# Shaping a nanobody to a YCII-related domain

The surface this nanobody covers is part helix, part strand and part loop, with exposed aromatic rings lying among charged side chains. It belongs to our target, a YCII-related domain-containing protein from Ignavibacteria.

Here is the target: MKYVMLFSLFVTSFMFSQDMSNMREYYFVELLRIPNRPVLDSATVMNIQTAHLNNIDSLYKAGKLVLAGPFGDNKGGGIFILKANSFEDAVKMCESDPAIKNGRLNYKIRPWWTDKTMFTSEKD

And here is the starting nanobody: QVQLVESGGGLVQPGRSLRLSCAASGYDIELDVTAWYRQAPGKQRELVASISIGGTTNYADSVKGRFTISRDNGKNTVYLQMNSLKPEDTAVYYCNVDHEDYWGQGTQVTVSS

Structure prediction before any mutation:
């Protein structure tokens, strides 16, 4: 009992002593496959997919998107981590995405805090 | 406590219209995707229409051009305007806040001569 309480207090104290100067609010976006969506020809699907990927690249280069990727469980969808100025700004970014505009994906947004240094790149 | 209360169902003749309403309490529907689903006897529940946080709408092929989803954030209410109703639209219609797994009780729509 005493050992468990001391361990719990120690973990709490350690977490509070963490350097908070690197903490940044991001916006976690869950991208969701729309069920029963209209059947489109393969060329149209490819064009929407290409535009979606170009939008991701554009947001990344503008410093507005930090991470993106599909889920690996073959159920569709994926995530964005956005660096947005507000919830409304994050909504605008999502609404301008070609996959969302064209009824391929919907989305949910949650404000999300993490240490900005956790995004250490594997570039190079 | 989250509650979704549906209304507006009923029995109508083919070609007529109905407007379903879903009043939400205990949850702000502007913060999430809201949707209408339906389930006919012996069939799986299917998405009918959804509206995104930013107002983008999506429809099942079977209802596109006939049904319209809309949202009044001030009334915390989602609507489904159903025009040119067909017998195959007969089902229980459910309101859903998609990502919180909250469902209304369902409202019966029956389209029959």
């Amino acid at each position: 009992m005493k050992y468990v309480m001391l361990f719990s207090l120690f973990v709490t104290s350690f977490m509070f002593s963490q350097d908070m100067s690197n903490m940044r609010e991001y916006y976690f976006v869950e991208l969701l496959r729309i069920p029963n969506r209209p059947v489109l020809d393969s060329a149209t699907v490819m064009n929407i997919q290409t535009a979606h990927l170009n939008n991701i690249d554009s947001l990344y280069k503008a410093g507005k998107l930090v991470l993106a990727g599909p889920f690996g469980d073959n159920k569709g969808g994926g995530i964005f981590i956005l660096k947005a100025n507000s919830f409304e700004d994050a909504v605008k970014m999502c609404e301008s995405d070609p996959a969302i505009k064209n009824g391929r994906l919907n989305y949910k947004i949650r404000p999300w805090w993490t240490d900005k240094t956790m995004f250490t790149s594997e570039k190079d | 406590q989250v509650q979704l209360v549906e209304s507006g169902g009923g029995l109508v003749q083919p070609g007529r219209s109905l407007r379903l309403s879903c009043a939400a309490s205990g949850y702000d529907i502007e913060l999430d995707v809201t949707a209408w689903y339906r389930q006919a006897p012996g069939k799986q529940r299917e998405l009918v229409a959804s509206i995104s946080i930013g107002g983008t709408t999506n429809y099942a092929d079977s209802v596109k051009g006939r049904f319209t989803i809309s949202r009044d954030n001030g009334k915390n209410t989602v609507y489904l305007q159903m025009n040119s109703l067909k017998p195959e639209d007969t089902a229980v219609y459910y309101c859903n806040v998609d990502h919180e797994d909250y469902w209304g009780q369902g409202t019966q729509v029956t389209v029959s001569s």

Every structure and outcome we discuss is a computer prediction, untested in the laboratory. Residues are numbered sequentially along each chain, without any antibody numbering scheme.

At the outset, the binder's CDR2 sits against target E95 and Y107, CDR1 reaches F87, N106 and K108, and CDR3 meets L32 and K108.

## Trial 1: S52Y+N58K

We begin in CDR2 with S52Y+N58K, which ranks far lower than the starting design. Binder S52 originally hydrogen-bonds to target E95 and rests against Y107, while binder N58 grazes target I34 and G103. The variant cannot be placed reliably. Tyrosine may be too large for the serine's niche, but we cannot separate the two substitutions.

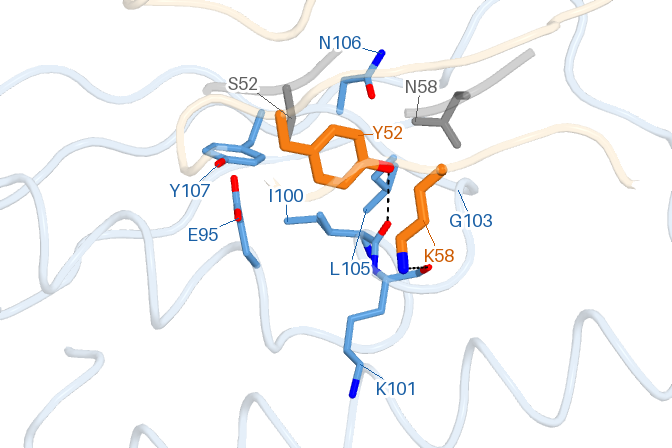
S52Y+N58K near target E95, G103 and Y107, with old side chains in gray, new ones in orange and target residues in blue. These views use one predicted model apiece and draw its polar contacts as dashes; the description keeps to bonds found in a majority of the models.

## Trial 2: S50Y

S50Y, also in CDR2, is predicted to bind worse than the start. The serine only brushes target N106, whereas tyrosine lies against both I34 and N106. More contact does not guarantee a better design, and these contacts leave the loss unexplained.

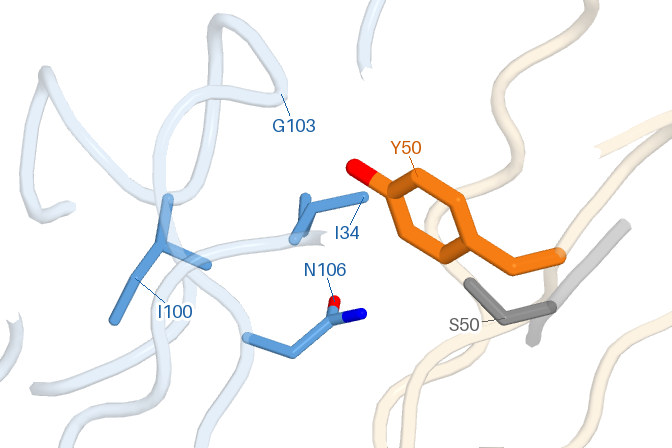
S50Y beside target I34, I100, G103 and N106.

## Trial 3: G54L

With G54L in CDR2, we expect a far weaker binder. The glycine's backbone hydrogen-bonds to target E95 and Y107, and with leucine no dependable binding arrangement emerges. Having no side chain probably lets glycine bring its backbone close to both partners.

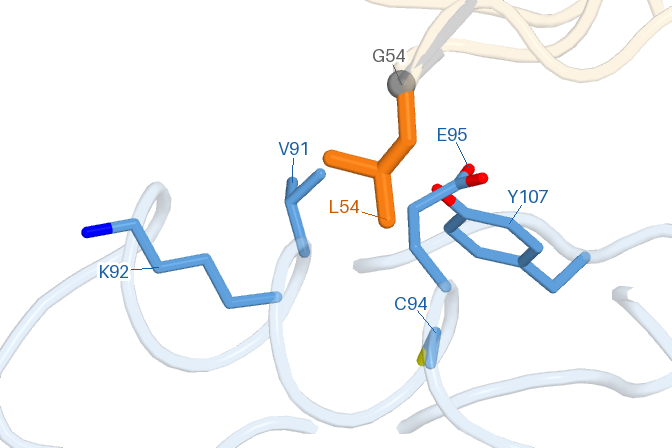
G54L laid onto the earlier design's pose, near target V91, K92, E95 and Y107.

## Trial 4: L31G+G55D

L31G+G55D ranks about level with the start, which we keep. In CDR1, position 31 gives up its contact with target F87, and in CDR2, position 55 loses a glancing touch on target E95. Neither contact seems essential, although the two effects could offset each other.

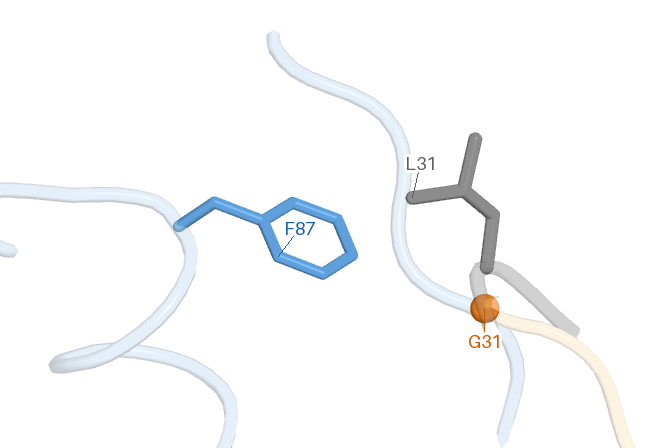
L31G beside target F87.

## Trial 5: L31R

L31R is predicted to bind better, and it becomes the best design so far. Like leucine, the arginine leans on target F87, so the contacts alone do not explain the gain. One possibility is that arginine covers the ring while bringing positive charge toward the target's neighboring E88.

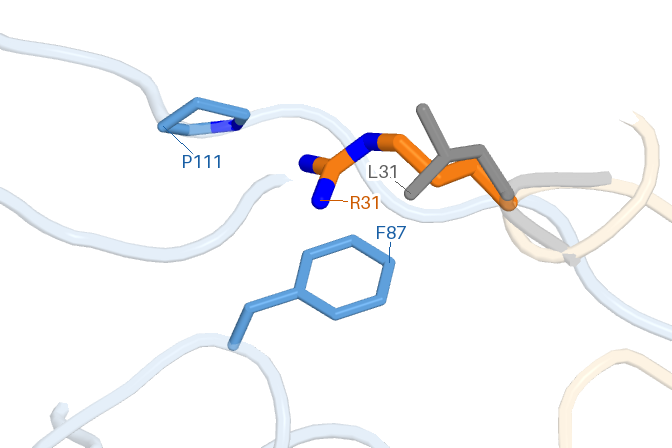
L31R with target F87 and P111.

## Trial 6: G54L

On the design carrying R31, G54L ranks far lower. Glycine's backbone bonds to target E95 and Y107 again give way to a complex with no trustworthy placement. The CDR1 substitution apparently does nothing to accommodate leucine here.

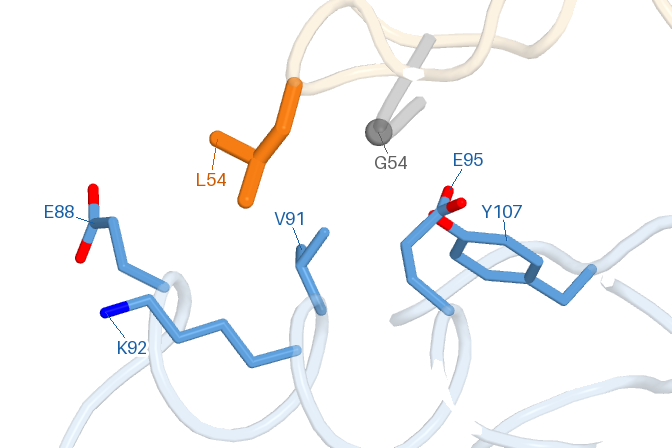
G54L among target E88, V91, K92, E95 and Y107.

## Trial 7: S52T

S52T is predicted to destabilize the complex. Threonine keeps the hydrogen bond to target E95 and the contact with Y107, but things change along a target loop. Binder L47 leaves target P35, binder Y37 and H99 meet that proline, and binder R45 gains a backbone hydrogen bond with target N36. The extra methyl group may nudge the nanobody into a less favorable fit.

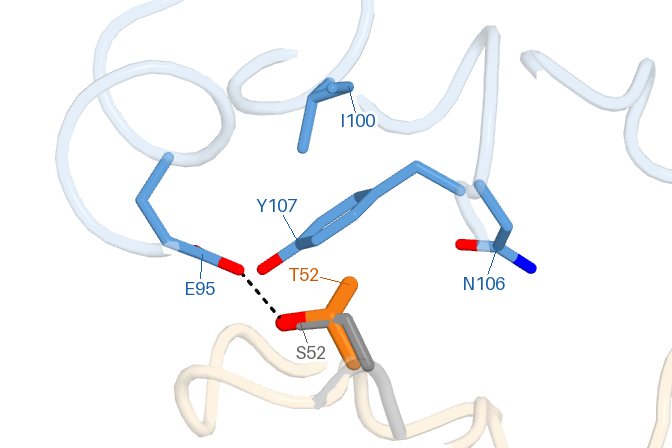
S52T with target E95, I100, N106 and Y107.

## Trial 8: V33I+T34A

The CDR1 pair V33I+T34A is expected to make a stronger binder, and we carry both forward with R31. Valine rests on target N106, while isoleucine, one carbon larger, also reaches Y107. Binder position 34 has no lasting target contact before or after. The added reach is a plausible cause, but neither substitution is tested alone.

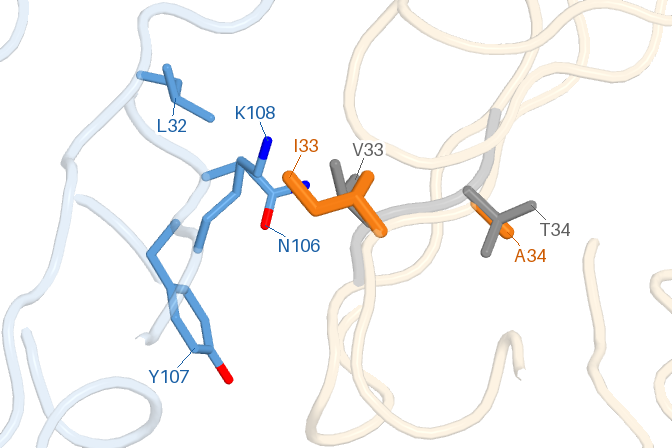
V33I+T34A near target L32, N106, Y107 and K108.

## Trial 9: S52T

Against this updated design, S52T ranks lower. The hydrogen bond to target E95 survives, but position 52 no longer lies against target Y107. Binder I33 picks up target K108, while framework residues L47 and D61 lose target P35 and P38, respectively. Keeping the hydroxyl is evidently insufficient, which suggests that shape matters too.

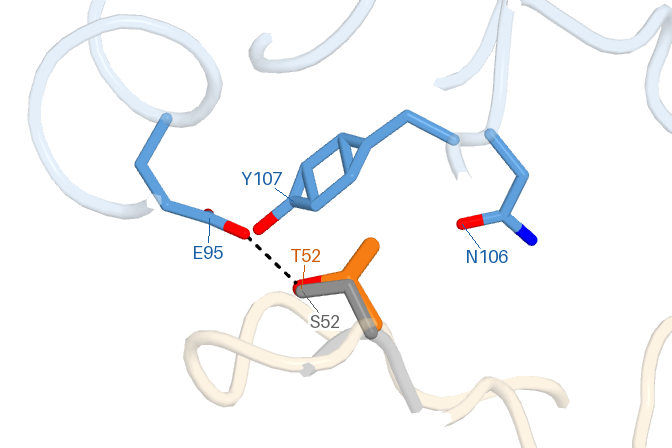
S52T beside target E95, N106 and Y107.

## Trial 10: G54L

Added to the same design, G54L is predicted to bind far worse. This time we can see an arrangement: leucine presses on target V91, K92 and E95, keeping the backbone bond to E95 but losing the one to Y107.

The nanobody shifts, so binder L47, S52 and I53 lose target P35, Y107 and F87, respectively. New hydrogen bonds form from binder Y37, I53 and N58, but they seem a poor exchange for the original fit.

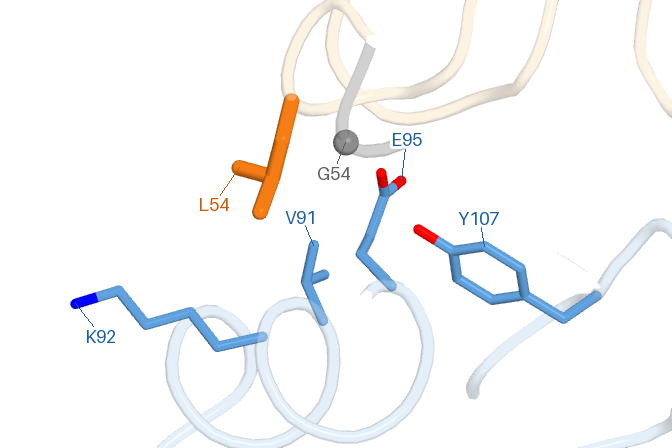
G54L with target V91, K92, E95 and Y107.

## Trial 11: D32K

D32K in CDR1 is predicted to stabilize the complex, and it joins the best design so far. By now the aspartate only skims target K108, and the new lysine makes no persistent contact.

The gains appear in CDR3. Binder D98 forms a backbone hydrogen bond with target K108, and binder E100 recovers the salt bridge to K108 that it had at the start. Removing a competing negative charge may free that target lysine to engage CDR3.

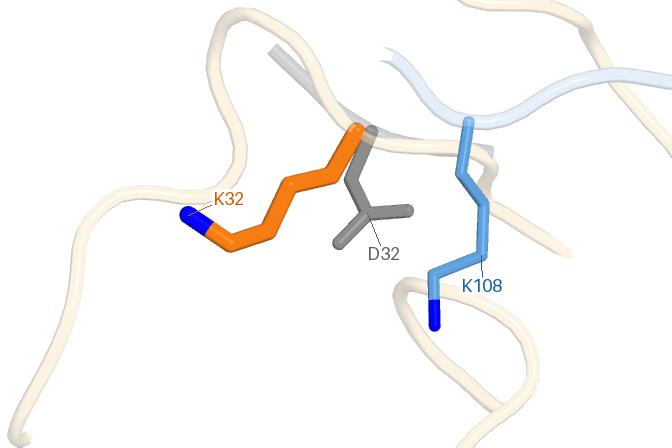
D32K near target K108.

## Trial 12: G54L

With K32 in place, G54L is expected to be a much weaker binder. Where glycine bonds through its backbone to target E95 and Y107, the leucine variant has no credible docking position. The same large loss across these backgrounds points to a local need for space or backbone flexibility.

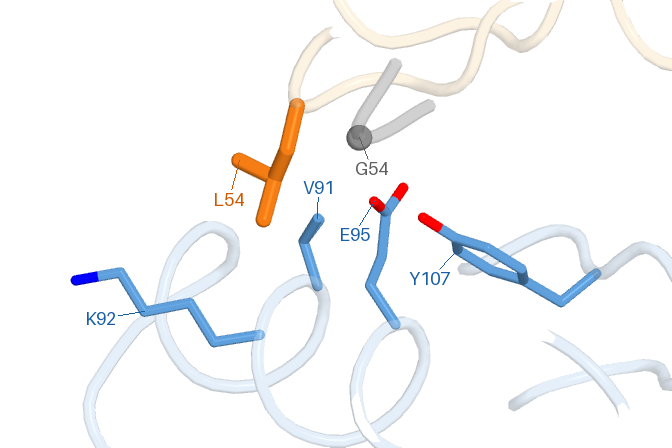
G54L alongside target V91, K92, E95 and Y107.

## Trial 13: S52D

S52D ranks far below the best design so far. Serine hydrogen-bonds to target E95 and sits against Y107, whereas the variant's placement is uncertain. Aspartate would replace a hydrogen-bond donor with a negative charge beside a glutamate, so repulsion is a likely cause.

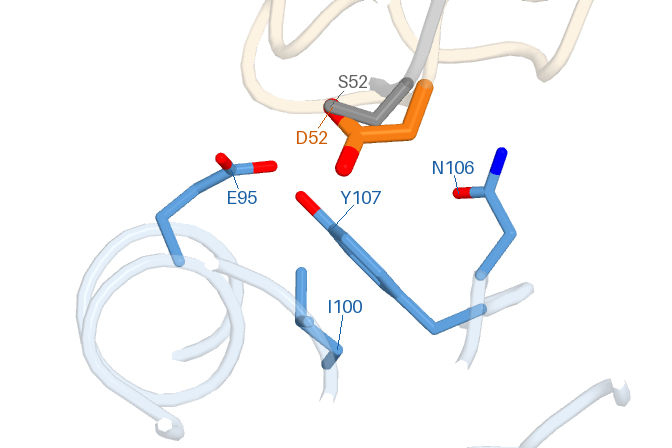
S52D laid onto the earlier design's pose, with target E95, I100, N106 and Y107.

## Trial 14: S52V+G55N

For S52V+G55N, predicted binding is far worse. Valine touches target E95 and Y107 but lacks serine's hydrogen-bonding hydroxyl, and binder N55, like the glycine before it, hardly meets E95.

Target Y107 also loses its contact with binder I33 and its bond to G54, and binder L47 leaves target P35. New backbone bonds involving binder Y37, I53 and T56 apparently fail to compensate. Either substitution could contribute.

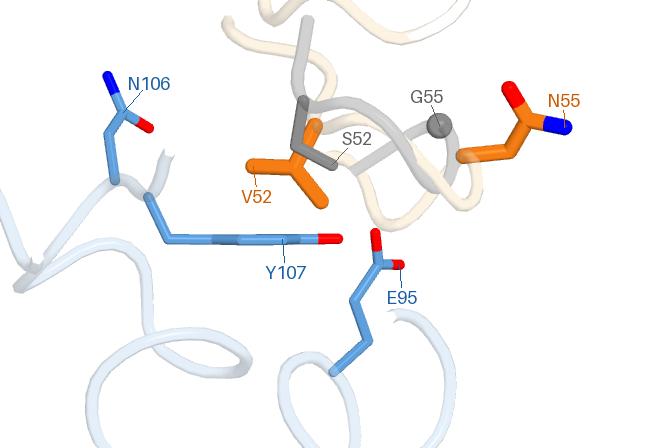
S52V+G55N near target E95, N106 and Y107.

## Trial 15: N58D

N58D in CDR2 gives what we expect to be a weaker binder. Asparagine now rests against target I34, while aspartate only grazes I34 and G103. The two are similar in size, so the cost may come from putting a charge beside a hydrophobic side chain.

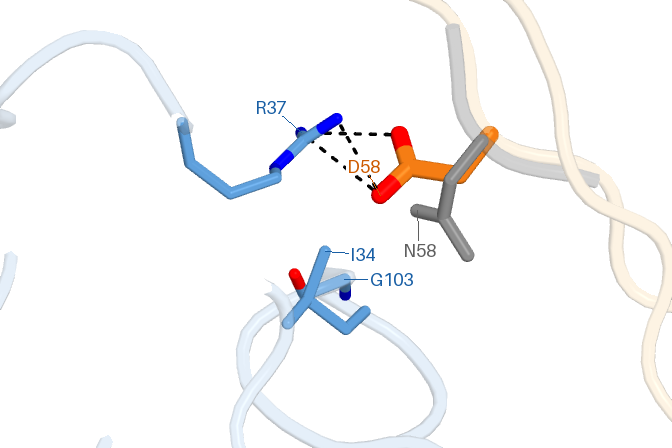
N58D with target I34, R37 and G103.

## Trial 16: I33N+S52A

I33N+S52A is predicted to destabilize the complex greatly. Binder I33 spans target N106, Y107 and K108, but asparagine keeps only N106. Alanine loses serine's hydrogen bond to target E95 and scarcely reaches Y107.

Binder I53 also comes away from target F87 and V91, and binder L47 from target P35, despite new hydrogen bonds elsewhere. Both substitutions plausibly loosen the center of the interface, though we cannot apportion the loss.

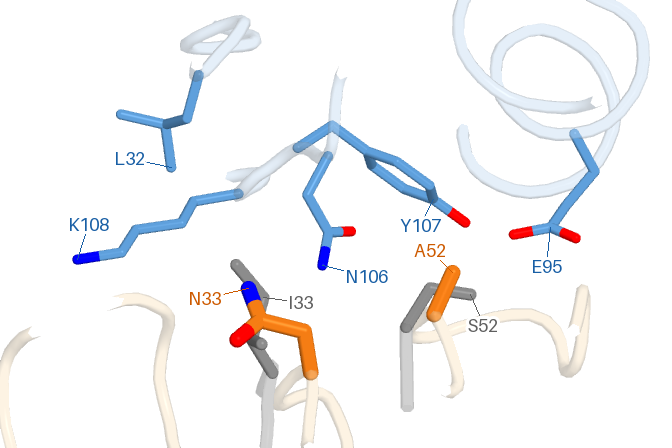
I33N+S52A among target L32, E95, N106, Y107 and K108.

## What this target wants from a binder

The best design overall carries L31R+D32K+V33I+T34A. It ranks far higher than the start, and its interface is modelled with confidence.

Its sequence is: QVQLVESGGGLVQPGRSLRLSCAASGYDIERKIAAWYRQAPGKQRELVASISIGGTTNYADSVKGRFTISRDNGKNTVYLQMNSLKPEDTAVYYCNVDHEDYWGQGTQVTVSS

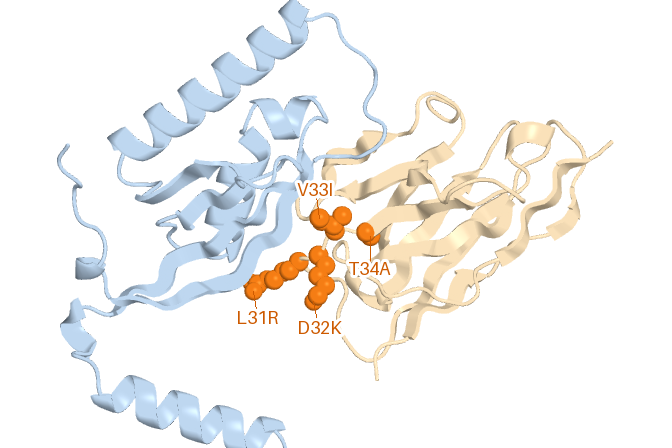
The whole final complex, with the target in pale blue, the binder in pale orange and side chains that differ from the start as orange spheres.

The predictions favor a compact CDR2 against target E95 and Y107. That means a small, unbranched hydrogen-bond donor at binder S52, glycine at 54, and T56 offering another bond to E95. Beside them, the binder's hydrophobic I53 covers target F87, V91, Y107 and I109.

Around that center, the favored design has arginine at 31, which in the final model lies on target F87 and forms a salt bridge with E88. Isoleucine at 33, introduced together with alanine at 34, runs along the target strand from N106 to K108. Lysine is preferred to aspartate at 32, with the binder's acidic D98 and E100 pairing with target K108. At the edge, binder N58, L47 and D61 rest on target I34, P35 and P38, respectively.

The predictions argue against leucine at binder position 54, branching or negative charge at 52, tyrosine at 50 and aspartate at 58. They favor preserving the close fit of CDR2 while adjusting size and charge in CDR1.